The binder covers a patch of helices, loops and a short strand on its target, a VapC family toxin of a type II toxin-antitoxin system from Verrucomicrobiota. The patch mixes hydrophobic and charged side chains with exposed backbone.

Target sequence: MTVVLDTNAYSEWVRDGLWAEEIETATLLVIPAPVLGELRDGFLKGTRAAMNEKVLSALLESTMVAVASIGESTTHHYARFKNELRKMGKPIPTNDIWIAAIAHEVGGILLTSDAHFKYLPQVKTKLR

The starting design is a 64-residue minibinder that meets this surface with two helices and a tail loop.

Starting sequence: MLTEKQRYFRALIRALREMIELDIRKARREARRNRGDAEEAAESIQAALALIEEILNYGGLRKR

Folding the sequences together gives this model.
Amino acid sequence: MTVVLDTNAYSEWVRDGLWAEEIETATLLVIPAPVLGELRDGFLKGTRAAMNEKVLSALLESTMVAVASIGESTTHHYARFKNELRKMGKPIPTNDIWIAAIAHEVGGILLTSDAHFKYLPQVKTKLR
Amino acid sequence: MLTEKQRYFRALIRALREMIELDIRKARREARRNRGDAEEAAESIQAALALIEEILNYGGLRKR
């Protein structure tokens, strides 16, 4: 089972151990590139940047973990999702649309605490 | 049935959790200005880092 993390899911795992079972049992853990950017921005704002980066880097060194970049095919999903959200009058932050597009493209289950992703029912989610 | 890679990945995730808990404890000790206890926590963190390195290397888990 391919599991996809949004930024808050990663942070909840670090802070509280939430999602640990889903992460441990994934056959592939996918971290979208926009999520990495948000995490590293947050690390630089805080006082524990070096340790936070060590944890993330150790995770990323595993063959069970992949970073998913925005590619050409991703842009088709992004545009479709953004248009659908606009028609519903339910705009969501731009990075969340990219995260949804990546999760859909890789066929993974997005772990999230953000109910916004329910506006895109074609994206498989596990919501807490 | 878990593969060997899955077993090592579970060990990695659990070791990372423990290192995070040790780091939080170290930060609390530093905030209380208890330098002796903070130094002990730093040694524990180094041991956790060594274990993480072994798990990554031993299981063939590390990317090349």

All structures here are predicted, and every binding outcome is computed from their interfaces rather than measured. Each mutant is made from the working design, the best one so far. Residues belong to the binder unless marked as the target's.

## Mutant 1

Ala27, in helix 1, has no stable contact with the target. What follows from changing Ala27 to His?

Result: The modelled interface improves, and His27 enters the working design. It only grazes target Thr47, too little to explain the gain.

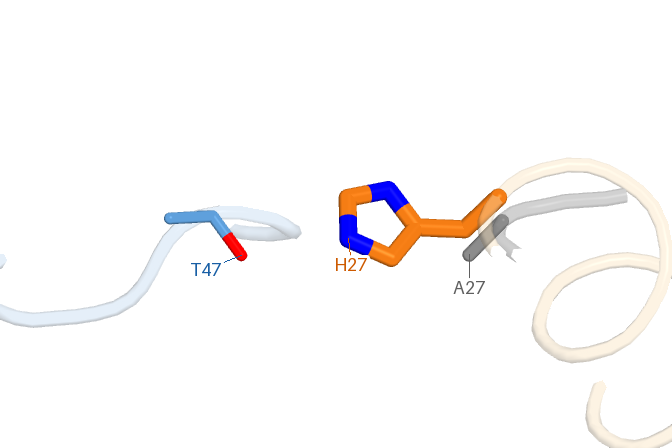
Ala27 to His beside target Thr47, with the old side chain gray, the new one orange and target residues blue. Only one of the repeated predictions is pictured each time, with dashes for its possible hydrogen bonds; some don't hold up in repeat predictions, and the text doesn't count them.

## Mutant 2

In helix 1, Arg10 forms a salt bridge with target Glu24, and Met19 rests against target Met51. How do Arg10 to Ser and Met19 to Ser fare together?

Result: Predicted affinity falls sharply, and no reliable pose emerges. Serine is probably too short to replace either contact, though the two losses cannot be separated.

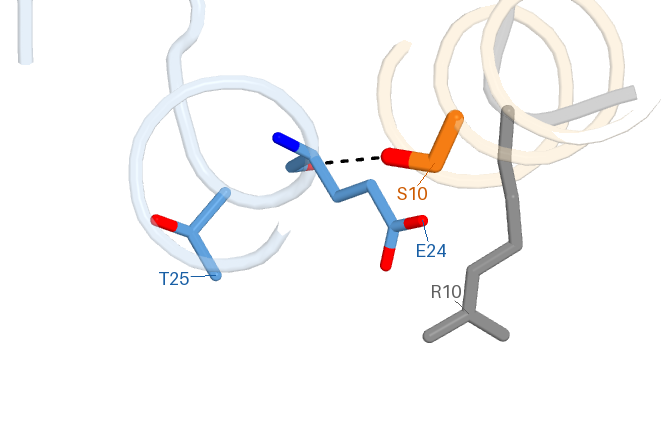
Arg10 to Ser, with target Glu24 and Thr25.

## Mutant 3

In helix 1, Tyr8 makes no lasting contact, while Ile20 touches target Val14 and Val55. What do Tyr8 to Leu and Ile20 to Trp do?

Result: They bring a predicted gain, and both are kept. Trp20 retains the valine contacts, reaches target Arg15 and Arg48, and hydrogen bonds to target Asn52 and, through its own backbone, Arg48. Leu8 stays off the interface, so the large indole ring, able both to pack and to hydrogen bond, is the likelier contributor.

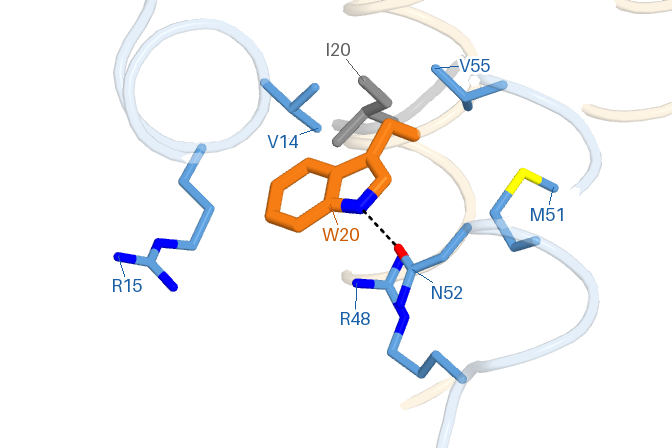
Ile20 to Trp among target Val14, Arg15, Arg48, Asn52 and Val55.

## Mutant 4

Lys5 in helix 1 lies against target Met64, and Asn57 in helix 2 has no regular target partner. What comes of Lys5 to Arg with Asn57 to Asp?

Result: Predicted binding is about the same, and neither edit is kept. Arg5 trades the packing for a hydrogen bond to target Thr63, possibly an even exchange.

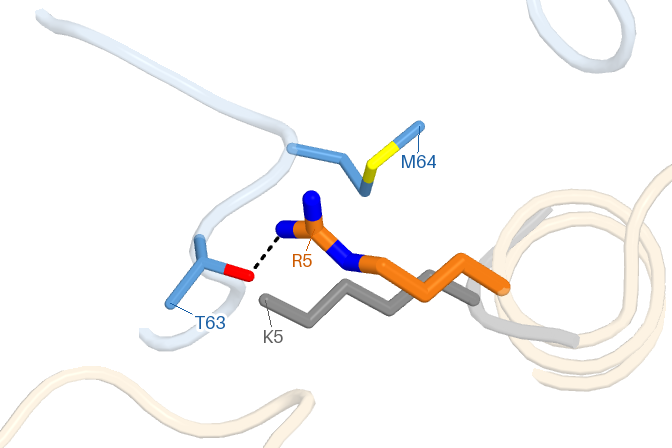
Lys5 to Arg, with target Thr63 and Met64.

## Mutant 5

In helix 1, Arg17 hydrogen bonds to the backbone of target Trp13 and Val14, and Asp23 forms a salt bridge with target Arg48. What happens with Arg17 to Tyr and Asp23 to Glu?

Result: The modelled interface deteriorates severely. Tyr17 keeps only the Trp13 hydrogen bond, Glu23 lacks the salt bridge, and Trp20 loses target Arg48 and Val55. One plausible cause is that tyrosine's hydroxyl cannot span neighbouring backbone carbonyls as arginine's guanidinium can.

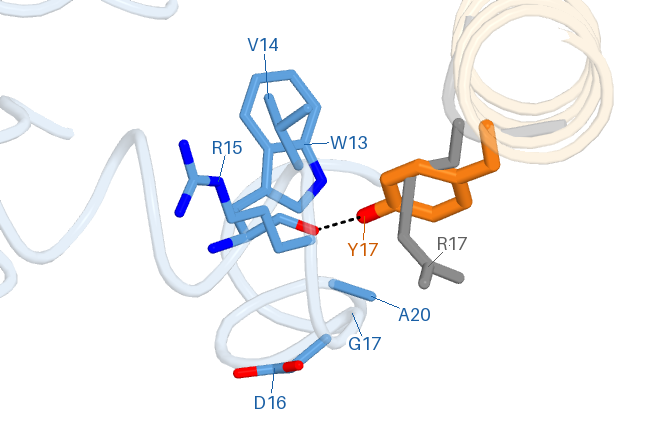
Arg17 to Tyr near target Trp13, Val14 and Gly17.

## Mutant 6

Phe9 in helix 1 nestles among target Leu29, Leu59, Ser62, Met64 and Val65, while Arg17 holds the target backbone. What is the effect of Phe9 to Leu with Arg17 to Tyr?

Result: A large predicted loss follows, with no dependable pose. Tyr17 is shared with mutant 5, which casts suspicion on it, although the smaller Leu9 may also contribute.

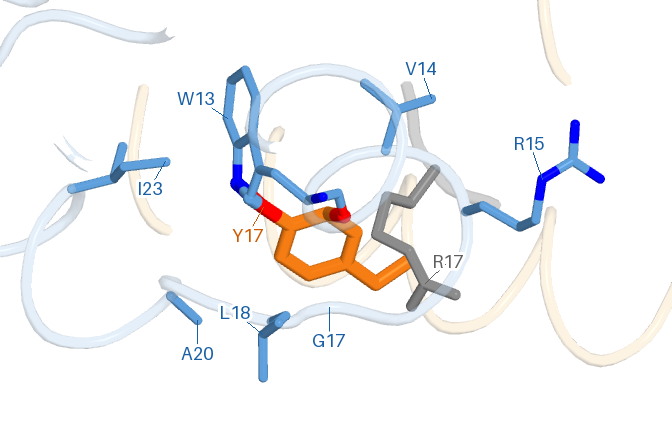
Arg17 to Tyr, with target Trp13, Val14, Gly17 and Ile23.

## Mutant 7

Asp23 touches target Met51 as well as pairing with target Arg48. What does Asp23 to Asn do alone?

Result: Predicted affinity holds level, and Asp23 stays. Asn23 keeps the Met51 contact without the salt bridge, suggesting that this charge pair adds little.

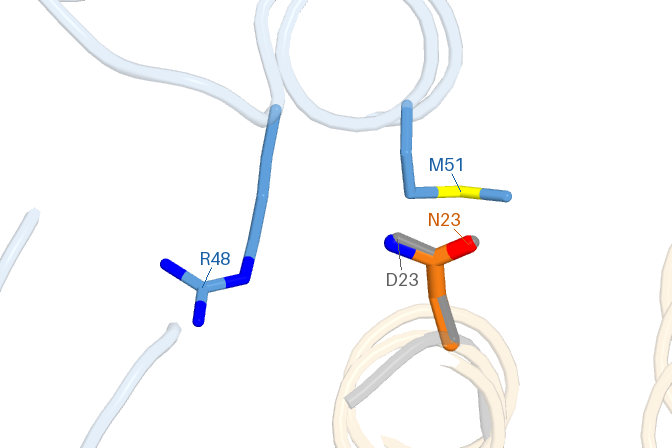
Asp23 to Asn beside target Arg48 and Met51.

## Mutant 8

Lys5 contacts target Met64, while Arg33, in the loop between the helices, has no stable target contact. How does Lys5 to Arg fare with Arg33 to Gly?

Result: Predicted affinity rises, and both edits are carried forward. Arg5 hydrogen bonds to target Thr63, and His27 settles against target Arg48. Both contacts also appear in mutant 4, so they do not explain the gain; glycine may help the loop turn.

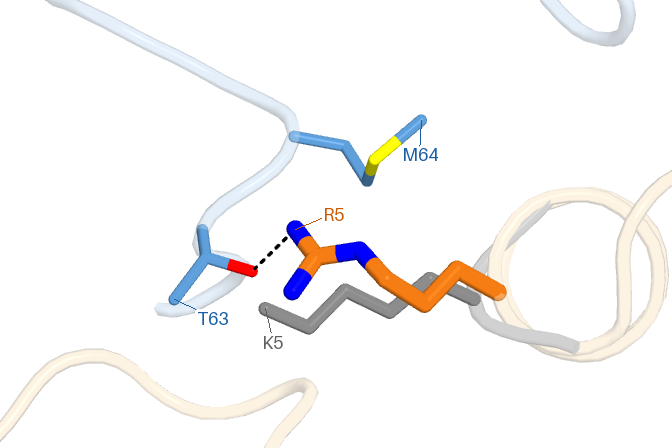
Lys5 to Arg near target Thr63 and Met64.

## Mutant 9

In helix 1, Arg10 touches target Glu24, Ile13 meets target Trp13, Ile23 and Glu24, and His27 meets target Arg48. Leu56 in helix 2 covers target Glu61 and Ser62. What follows from Arg10 to Ile, Ile13 to Val, His27 to Thr and Leu56 to Asn?

Result: The set is predicted to impair binding greatly. Val13 reaches only target Trp13 and Thr27 scarcely meets target Arg48, although Asn56 gains hydrogen bonds to the target backbone. Thinner packing from shorter side chains is a likely cause.

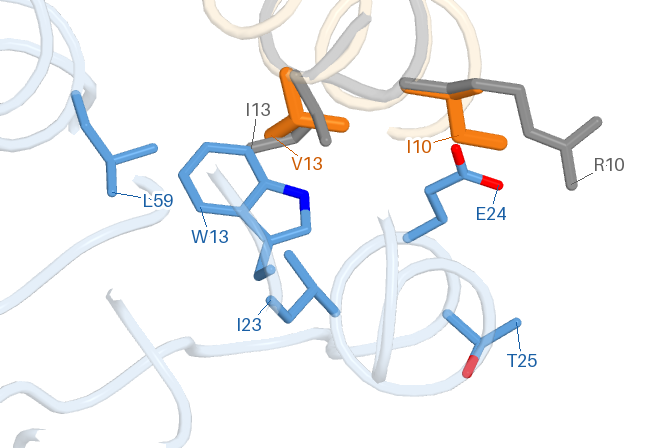
Ile13 to Val and Arg10 to Ile, with target Trp13, Ile23 and Glu24.

## Mutant 10

Trp20 spans target Val14, Arg15, Arg48, Asn52 and Val55, and Ile24, a helical turn away, touches target Arg48. What do Trp20 to Ile and Ile24 to Asp do?

Result: The modelled interface deteriorates, despite a salt bridge from Asp24 to target Arg48. Ile20 reaches only the valines. With mutant 3, this suggests that tryptophan suits the site better, though neither mutant isolates it.

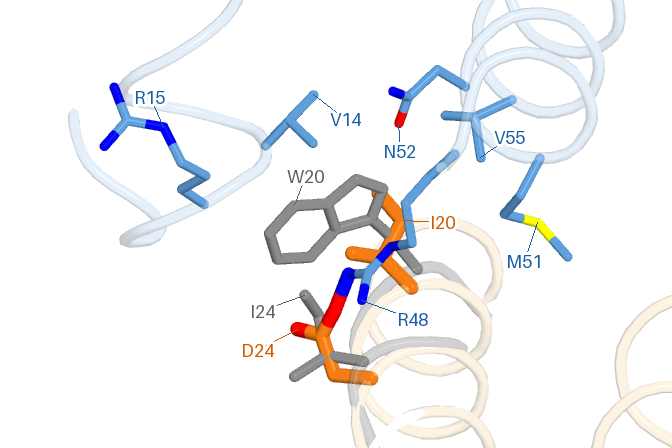
Trp20 to Ile and Ile24 to Asp, with target Val14, Arg48, Asn52 and Val55.

## Mutant 11

Phe9 sits by target Leu29 and Met64, Met19 by target Met51 and Val55, and Ile24 by target Arg48. In the tail, Lys63 hydrogen bonds to the backbone of target Leu60, Glu61 and Val65. What comes of Phe9 to Tyr, Met19 to Glu, Ile24 to Pro and Lys63 to Arg?

Result: Predicted affinity falls steeply, and the binder cannot be placed with confidence. Proline may disrupt helix 1, and glutamate probably suits the hydrophobic contact poorly.

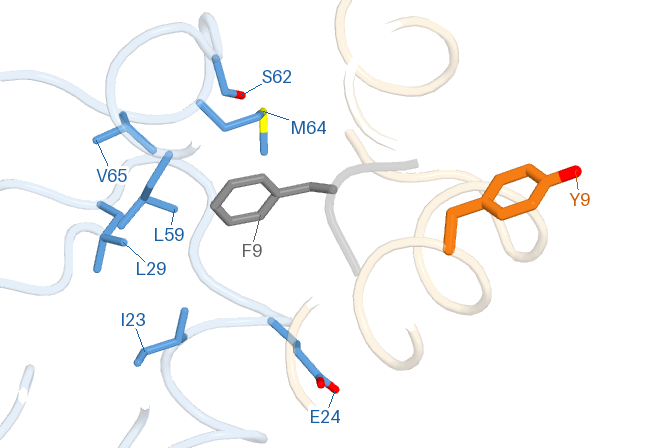
Phe9 to Tyr, overlaid on the working design's pose, near target Leu29, Met64 and Val65.

## Mutant 12

Leu16 in helix 1 fits against target Trp13, Val55 and Leu59, next to Arg17 and its hydrogen bonds to the target backbone. How do Leu16 to Trp and Arg17 to Gln fare?

Result: The predicted loss is large, leaving no trustworthy pose. Tryptophan may crowd the site, glutamine may lack arginine's reach, or both.

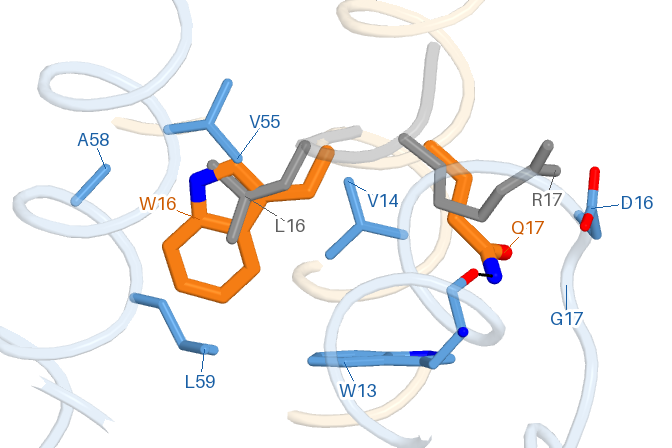
Leu16 to Trp and Arg17 to Gln, with target Trp13, Val14, Val55 and Leu59.

## Mutant 13

Arg5 hydrogen bonds to target Thr63, Phe9 touches target Leu29 and Val65, Arg14 in helix 1 pairs with target Glu24, and Lys63 grips the backbone around target Glu61. What happens with Arg5 to Glu, Phe9 to Tyr, Arg14 to Lys and Lys63 to Glu?

Result: These edits are predicted to impair binding. Glu5 and Lys14 keep their partners, and Tyr9 shifts to hydrogen bond with the backbone of target Ile23. Glu63 retains only its backbone bond to target Glu61, so a looser tail and like-charge repulsion may be responsible.

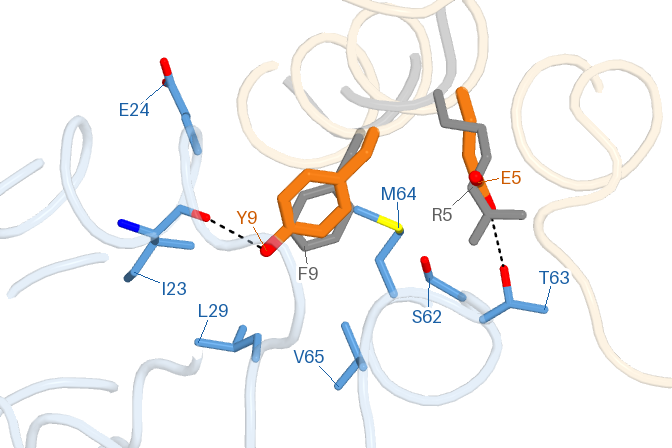
Phe9 to Tyr and Arg5 to Glu, with target Ile23, Thr63 and Met64.

## Mutant 14

Ile24 leans on target Arg48. What does Ile24 to Glu do alone?

Result: The modelled interface is essentially unchanged, and Ile24 stays. The glutamate touches target Arg48 without forming a salt bridge, apparently replacing one packing contact with another.

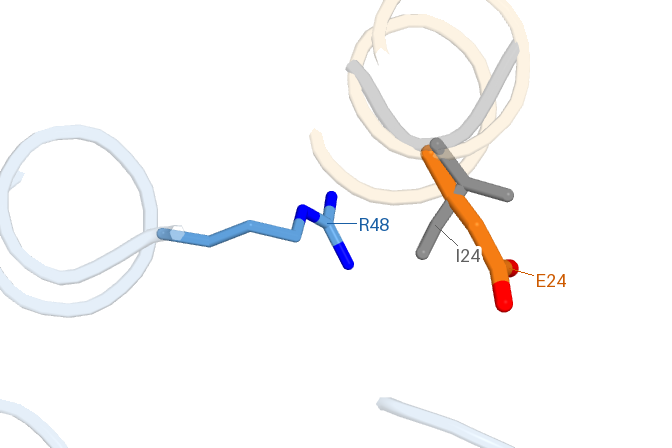
Ile24 to Glu beside target Arg48.

## Mutant 15

Arg5 bonds to target Thr63. Along helix 2, Leu49 touches target Lys54, Ile52 brushes target Ala58, and Leu56 covers target Glu61 and Ser62. What follows from Arg5 to Ser, Leu49 to Gln, Ile52 to Pro and Leu56 to Tyr?

Result: The modelled interface deteriorates badly, and the pose is uncertain. Proline, lacking a backbone hydrogen bond donor, may break helix 2, but the other edits could contribute.

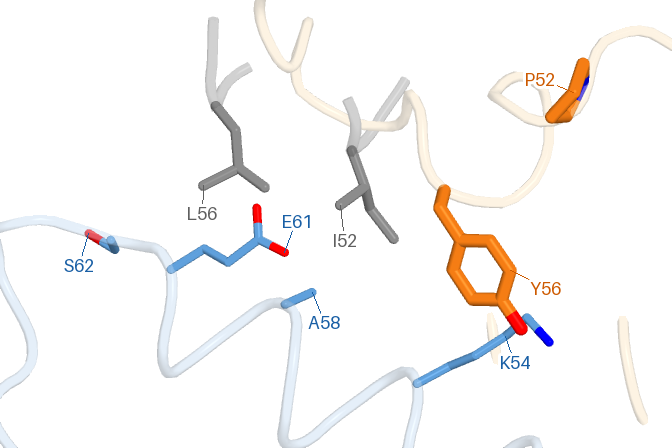
Leu56 to Tyr and Ile52 to Pro, overlaid on the working design's pose, with target Ala58, Glu61 and Ser62.

## Mutant 16

Ile13 contacts target Trp13, Ile23 and Glu24, while Leu61 in the tail bonds through its backbone to target Thr63. What do Ile13 to Leu and Leu61 to Lys do?

Result: Predicted affinity hardly moves, and neither edit is kept. Leu13 preserves the same contacts, and Lys61 bonds to the backbone of target Leu60, Glu61 and Val65. These are Lys63's partners in the working design, so the tail may simply have shifted.

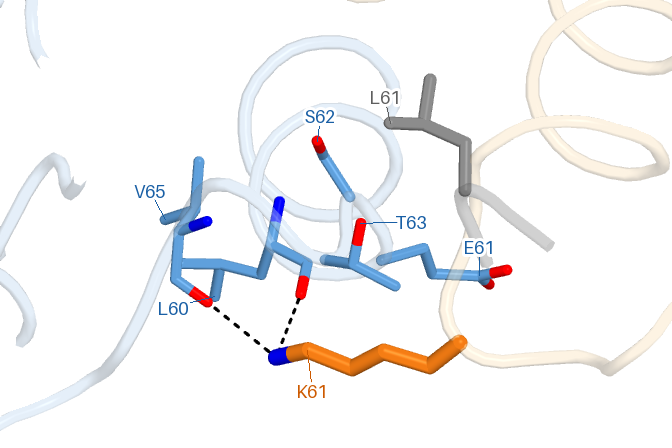
Leu61 to Lys, with the old binder overlaid on the new pose, near target Leu60, Glu61, Thr63 and Val65.

## Mutant 17

In helix 1, Arg17 bonds to target Trp13 and Val14, Glu21 skims target Arg15, and Ile24 touches target Arg48. Ile45 in helix 2 just reaches target Met51. How do Arg17 to Lys, Glu21 to Arg, Ile24 to Lys and Ile45 to Tyr fare?

Result: They produce a heavy predicted loss. Lys17 touches target Trp13 but makes none of the backbone hydrogen bonds, suggesting that charge alone cannot replace arginine. Extra positive charge near the target's arginines may also hurt.

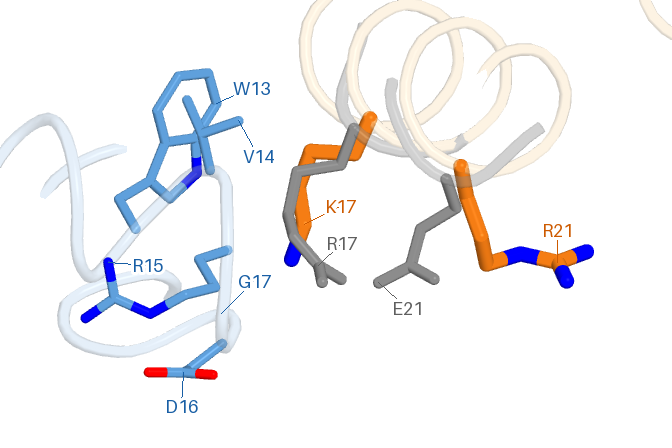
Arg17 to Lys and Glu21 to Arg, with target Trp13, Val14 and Arg15.

## Mutant 18

Phe9 lies among target Leu29, Ser62, Met64 and Val65, Asp23 and Ile24 meet target Arg48, and Leu49 touches target Lys54. What comes of Phe9 to His, Asp23 to Asn, Ile24 to Glu and Leu49 to Glu?

Result: The combination is predicted to improve binding, and all four edits are kept. His9 hydrogen bonds to the backbone of target Ile23, while binder Glu24 and Glu49 form salt bridges with target Arg48 and Lys54, respectively. Asn23 and Glu24 each change little alone, so the gain probably comes from His9, Glu49 or the edits acting together.

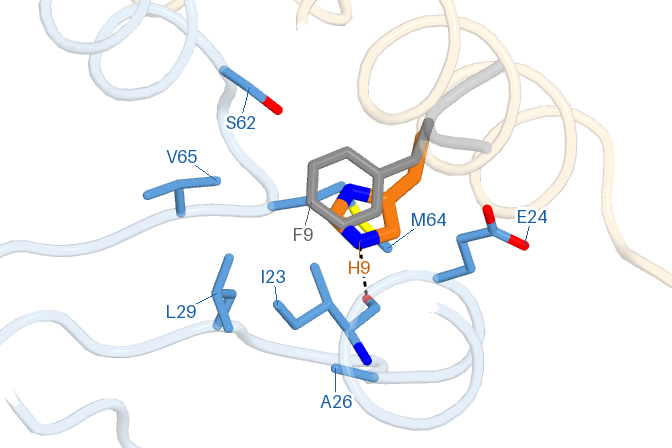
Phe9 to His among target Ile23, Glu24 and Met64.

## Mutant 19

Ser44 in helix 2 has no consistent contact with the target. What does Ser44 to Arg do?

Result: Predicted binding stays much the same, probably because Arg44 also lies off the interface. Ser44 remains.

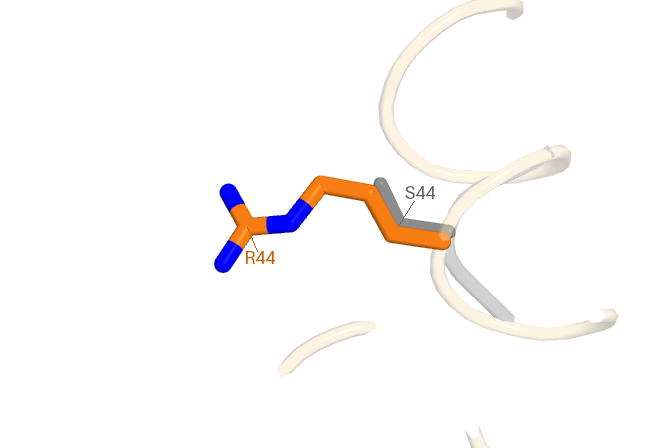
Ser44 to Arg, with no target residue close enough to draw.

## What the predictions favor

The best design overall is mutant 18, whose modelled interface is confident and far better than the starting one. It carries Arg5, Leu8, His9, Trp20, Asn23, Glu24, His27, Gly33 and Glu49.

Final sequence: MLTERQRLHRALIRALREMWELNERKHRREARGNRGDAEEAAESIQAAEALIEEILNYGGLRKR

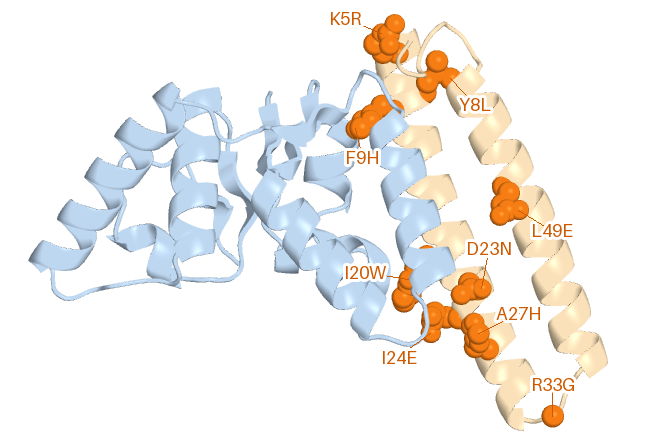
The final complex, with the target pale blue, the binder pale orange and side chains that differ from the start as orange spheres.

Helix 1 carries most of the interface. The predictions favor arginine at binder position 17, bonding to the backbone of target Trp13 through Arg15, and tryptophan at 20, covering target Val14 and Val55 while bonding to Asn52. Around them, they favor hydrophobic side chains: isoleucine or leucine at 13, leucine at 16 and methionine at 19. Position 9 accommodates phenylalanine or histidine.

Elsewhere, the favored design matches charges, with Arg14 against target Glu24 and glutamates at 24 and 49 against target Arg48 and Lys54. Position 23 needs no charge, and Lys63 ties the tail to the target backbone.

The predictions argue against replacing Arg17, putting proline in either helix, shrinking the hydrophobic contacts or making position 19 polar, enlarging Leu16, and placing an acid at 63. Each of these cautions is inferred from mutants with several edits, and the one about Arg17 has the most repeated support.